The target is a DUF1311 domain-containing protein from Burkholderiales.

Target sequence: MRISITLALLGLMASSAQALPSDIKVLAQFDLGYAKCETRFAHMRGKRDEAYLALWKVKPDAKKRAELASVRKGAKYQQERQLAQKAMGNDTSPEMEEKLNRQCQATWAETQANRPQLKR

Starting nanobody, numbered sequentially along the chain: EVQLVESGGGLVQAGGSLRLSCAASGFTFSISNYYWYRQAPGKQRVVVASIAGGGITYYSNSVKGRFTISRDNAKNTVYLQMNSLKPEDTAVYYCARFQYEGYLHNEHWGQGTQVTVSS

All structures and outcomes here are computed rather than measured, and real binding may differ.

What happens with Y35T, in the nanobody's CDR1?

Result: The design ranks worse than the start, which remains the current lead. Y35 rests against the target's A106 and E110 and hydrogen-bonds to E110. Threonine keeps a hydroxyl but is probably too short to reach that partner, and the variant has no reliable predicted placement.

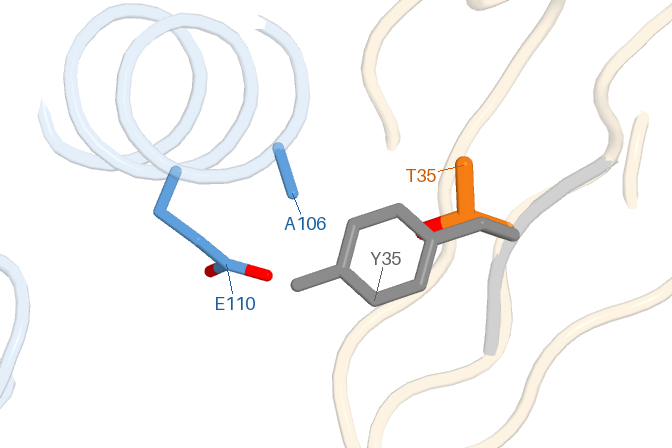
Y35T is overlaid on the earlier pose, with the old side chain gray, the new one orange and target residues A106 and E110 blue. Each close-up shows one of several predicted models, with close polar atoms joined by dashes; the description keeps to bonds found in a majority of the models.

How does an acidic residue fare at the same position, in Y35D?

Result: Predicted affinity is far lower. The binding geometry is uncertain, but aspartate removes the ring and would bring a negative charge near the target's E110. That repulsion may be why it costs more than threonine.

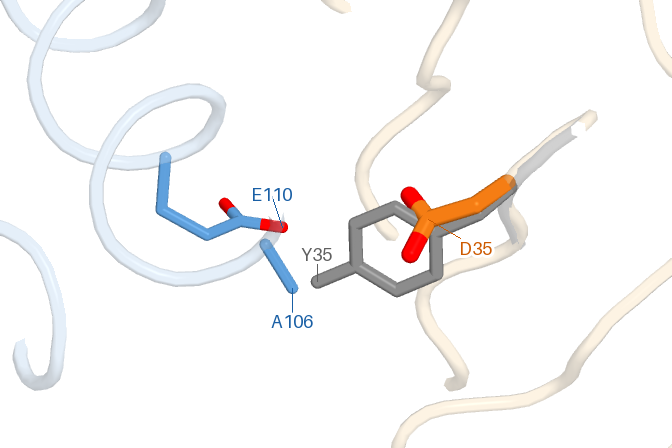
Y35D is overlaid on the earlier pose beside target residues A106 and E110.

What does H105F do in CDR3?

Result: The predicted effect is negative. H105 lies against the target's Q103 and forms a backbone hydrogen bond with it. Phenylalanine could in principle keep a backbone bond, so its larger, nonpolar ring may be the difficulty, though the modelled complex is too uncertain to tell.

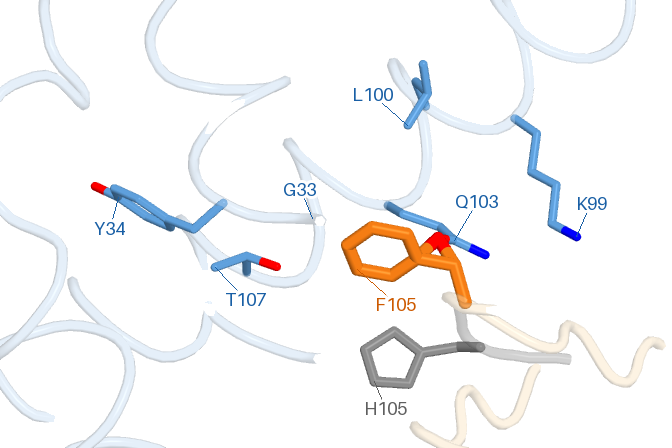
H105F is shown among target residues including K99, L100, Q103 and T107.

How does N33S+E107K, spanning CDR1 and CDR3, compare with the current lead?

Result: It ranks far worse and cannot be placed reliably. In the lead, N33 hydrogen-bonds to the target's E110, while E107 touches the target's K99, forms a salt bridge with R102 and hydrogen-bonds to Q103. Both substitutions disturb polar contacts, and this design cannot separate their costs.

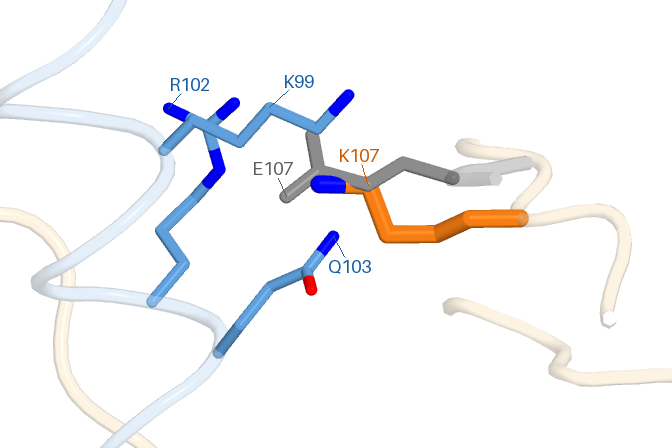
E107K from this pair is overlaid on the earlier pose near target residues K99, R102 and Q103.

What about E107K alone?

Result: This design is also predicted to bind far worse, so the charge reversal is enough to cause a large loss. No dependable pose emerges, but lysine would put a positive charge beside the target's K99 and R102, probably turning attraction into repulsion. The effect of N33S stays unknown.

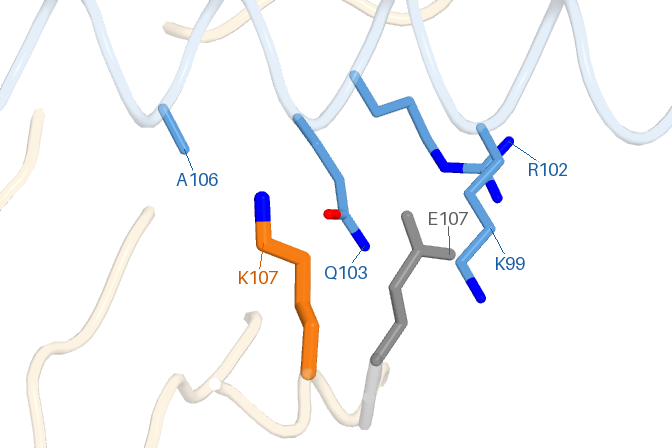
E107K is overlaid on the earlier pose near target residues K99, R102, Q103 and A106.

Where does Y58M+H105E, in CDR2 and CDR3, rank?

Result: It ranks worse, and the start is still the current lead. The ring of Y58 covers the target's A109 and Q112, a surface that flexible methionine may fit less well. Glutamate replaces the histidine ring beside the target's Q103 with a charged group. The new arrangement is uncertain, and either substitution could be responsible.

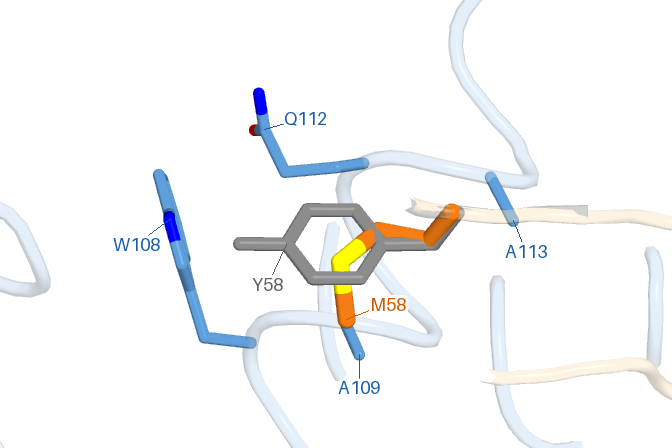
Y58M is overlaid on the earlier pose with target residues W108, A109, Q112 and A113.

What follows from G54D in CDR2?

Result: Predicted affinity increases, and this design becomes the current lead. G54 has no consistent contact with the target, whereas D54 forms a salt bridge with the target's R115. Elsewhere, the binder's Y103 gains a hydrogen bond to the backbone of the target's M88. The added charge pair is a plausible source of the gain.

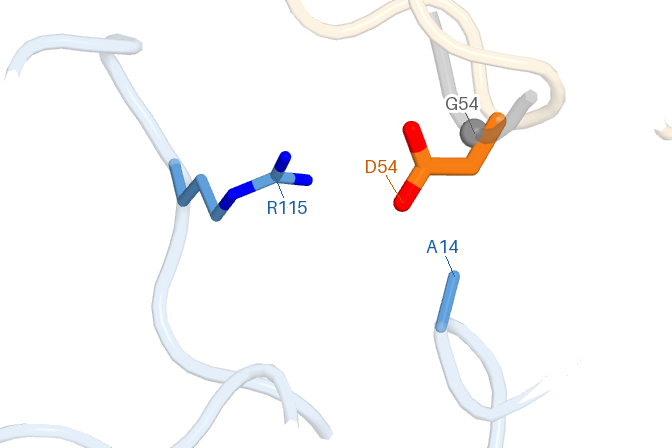
G54D is shown with target residues A14 and R115.

How does the new lead respond to E107Q in CDR3?

Result: The predicted effect is strongly negative, and the substitution is dropped. Glutamine is about the size of glutamate and can still hydrogen-bond, but it cannot form the salt bridge with the target's R102. Although the variant's pose is unresolved, this outcome and that of E107K suggest that the negative charge itself matters.

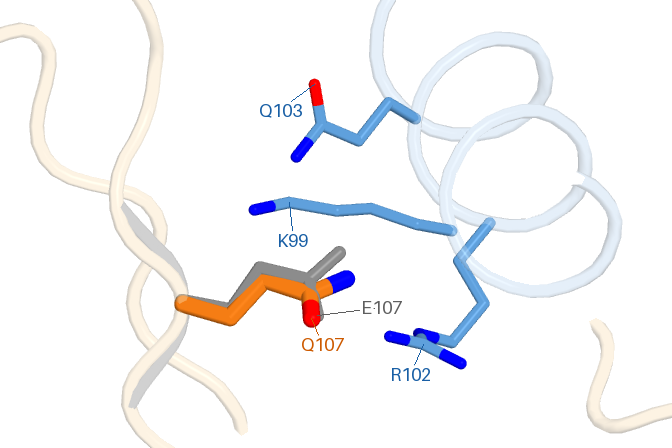
E107Q is overlaid on the earlier pose beside target residues K99, R102 and Q103.

What is the effect of I56S+Y103I, in CDR2 and CDR3?

Result: The design is predicted to bind far better, and both substitutions join G54D in the current lead. I56 touches the target's A113, while the smaller S56 lies against R115. Y103 contacts the target's Q29, A87 and M88 and hydrogen-bonds to the backbone of A87 and M88. I103 gives up those bonds and nestles among Q29, A84 and M88. A compact, branched side chain may suit this largely nonpolar patch, but neither substitution is tested alone, so the gain belongs to the pair.

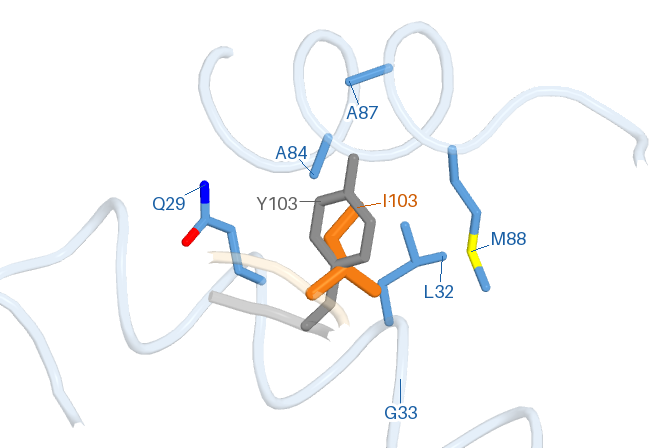
Y103I is shown among target residues Q29, L32, G33, A84, A87 and M88.

What does G53N do in CDR2?

Result: Predicted affinity is essentially unchanged, and the lead keeps G53. Neither glycine nor asparagine makes a lasting target contact here. Elsewhere, the binder's Y100 gains a hydrogen bond to the target's Q29, and the binder's F98 loses contact with the target's Q103, with no evident net effect.

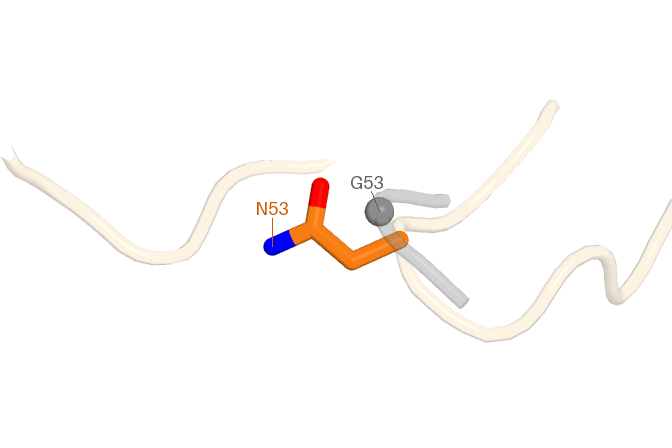
G53N is shown with no target residue close enough to draw.

How does E107Q fare now that the lead carries S56 and I103?

Result: Once again it ranks far worse, with no trustworthy placement. The lead's E107 still pairs with the target's R102 and contacts K99 and Q103. The gains elsewhere apparently cannot make up for neutralizing it.

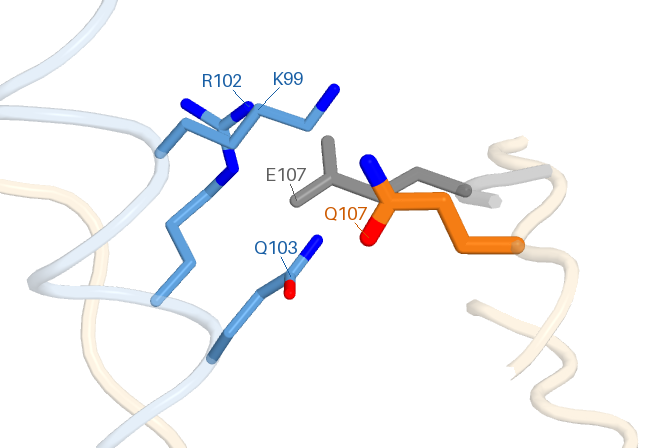
E107Q is overlaid on the lead's pose with target residues K99, R102 and Q103.

What happens with Y58K in CDR2?

Result: Predicted affinity decreases sharply. Y58 offers a broad, flat face to the target's A109 and Q112, whereas lysine is narrow, flexible and charged. Losing that face and partly burying a charge could both hurt, although the prediction does not settle where the lysine goes.

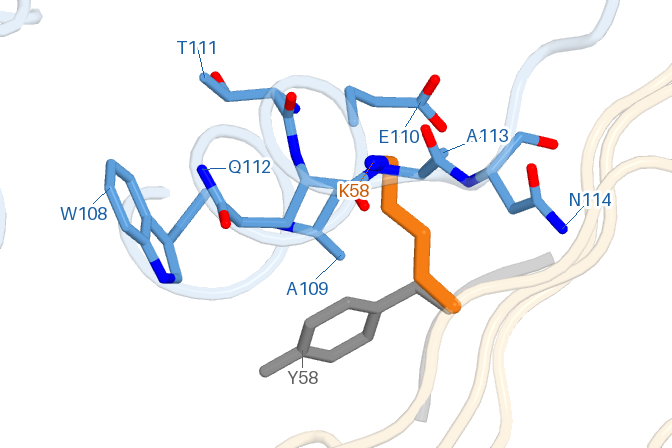
Y58K is overlaid on the earlier pose along target residues W108 to N114.

What does D54G, a return to glycine in CDR2, do?

Result: The design ranks worse, so D54 stays. In the current lead its salt bridge is with the target's K57 rather than R115, and glycine loses it. The binder's S56 also moves from the target's R115 to A113, and the binder's T57 loses a backbone hydrogen bond with the target's N114. Although the binder's Y35 gains contact with the target's E110, the outcome supports keeping an acid within reach of this basic region.

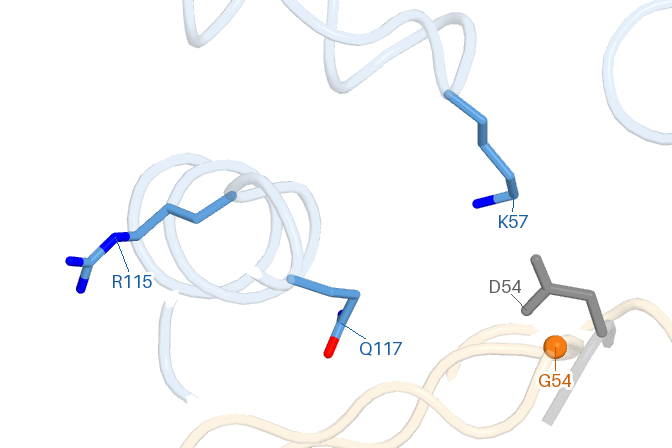
D54G is shown with target residues K57, R115 and Q117.

How does Y34F in CDR1 compare?

Result: Predicted affinity is higher, and F34 is carried into the current lead. Neither ring makes a consistent target contact, so direct contacts do not explain the gain. The binder's Y100 acquires a hydrogen bond to the target's Q29, but that bond also appears with G53N, which brings no benefit. Removing the hydroxyl may instead alter packing within the nanobody.

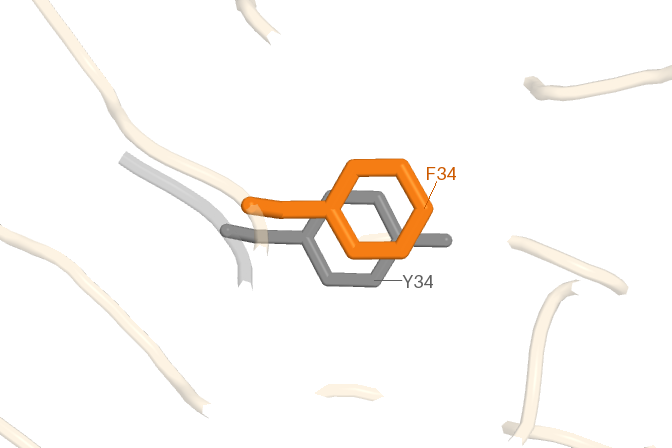
Y34F is shown with no target residue near enough to draw.

What comes of Y100F+I103L, both in CDR3?

Result: The pair is predicted to bind worse and is not kept. Y100 touches the target's I5 and hydrogen-bonds to Q29, while F100, lacking the hydroxyl, holds no stable contact. I103 meets the target's Q29, L32, A84 and M88, but L103 retains only Q29 and M88. Both substitutions look conservative, yet the missing hydroxyl, the altered branching or both may loosen the fit.

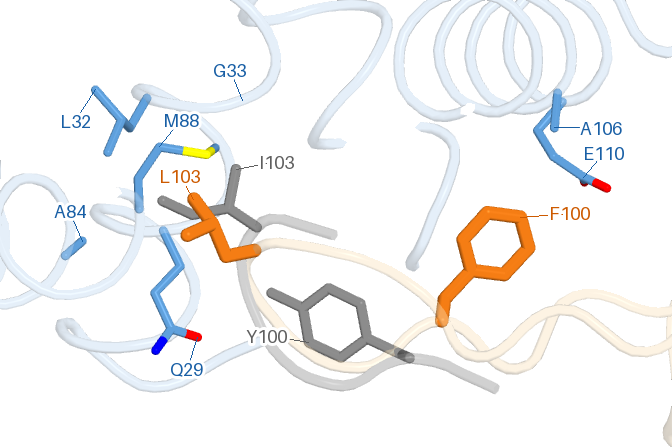
Y100F+I103L is shown with target residues including Q29, L32, A84 and M88.

How does Y58A+L104G, in CDR2 and CDR3, fare?

Result: It ranks far worse, and the lead stands. A58 keeps contact with the target's Q112 but loses A109. L104 lies against the target's M96, K99 and L100, whereas G104 only grazes Q103. The nanobody shifts, separating its R45 from the target's R102 and breaking its D54 salt bridge and the bond from Y100 to the target's Q29. New contacts by the binder's Y35, F98 and Y100 do not appear to compensate. Lost side-chain bulk is a likely cause, though each substitution's share is unknown.

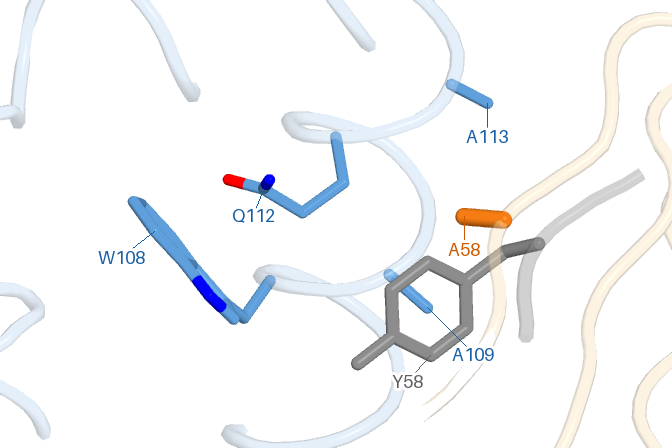
Y58A is shown with target residues W108, A109, Q112 and A113.

The best design overall carries Y34F+G54D+I56S+Y103I. It is predicted to bind far better than the start, and its interface is modelled with confidence.

Final sequence: EVQLVESGGGLVQAGGSLRLSCAASGFTFSISNFYWYRQAPGKQRVVVASIAGDGSTYYSNSVKGRFTISRDNAKNTVYLQMNSLKPEDTAVYYCARFQYEGILHNEHWGQGTQVTVSS

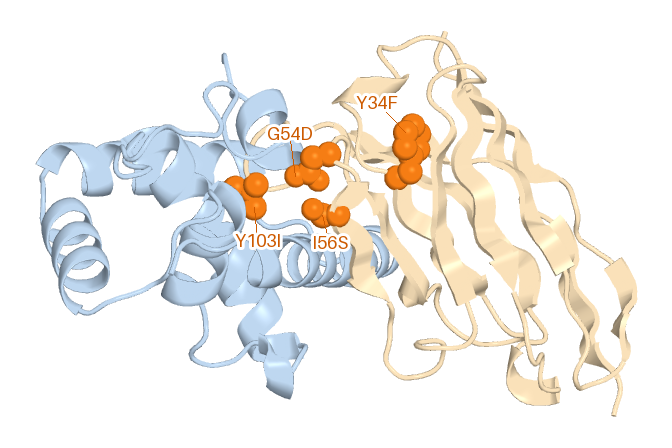
The final complex is shown with the target pale blue, the binder pale orange and the side chains that differ from the start as orange spheres.

The predictions favor a binder that follows the target's helical surface from M96 to A113 and complements its charges. The clearest preference is for glutamate at binder position 107, facing the target's R102. Aspartate at 54 also helps, near the target's K57 or R115. Tyrosine is preferred at 35, over the target's A106, and at 58, over A109 and Q112, while histidine at 105 suits the target's Q103. The binder's framework residues Y37, R45, V47 and W109 gather around the target's R102 and Q105, though no substitution tests them.

Away from the direct contacts, phenylalanine is favored over tyrosine at binder position 34, and 53 tolerates asparagine. Evidence from paired substitutions also points to serine at 56, tyrosine at 100, isoleucine at 103 for the patch around the target's L32, A84 and M88, and leucine at 104. The predictions argue against neutralizing or reversing the charge at 107, putting a short or acidic residue at 35, placing lysine at 58, or stripping the side chains from 58 and 104 together.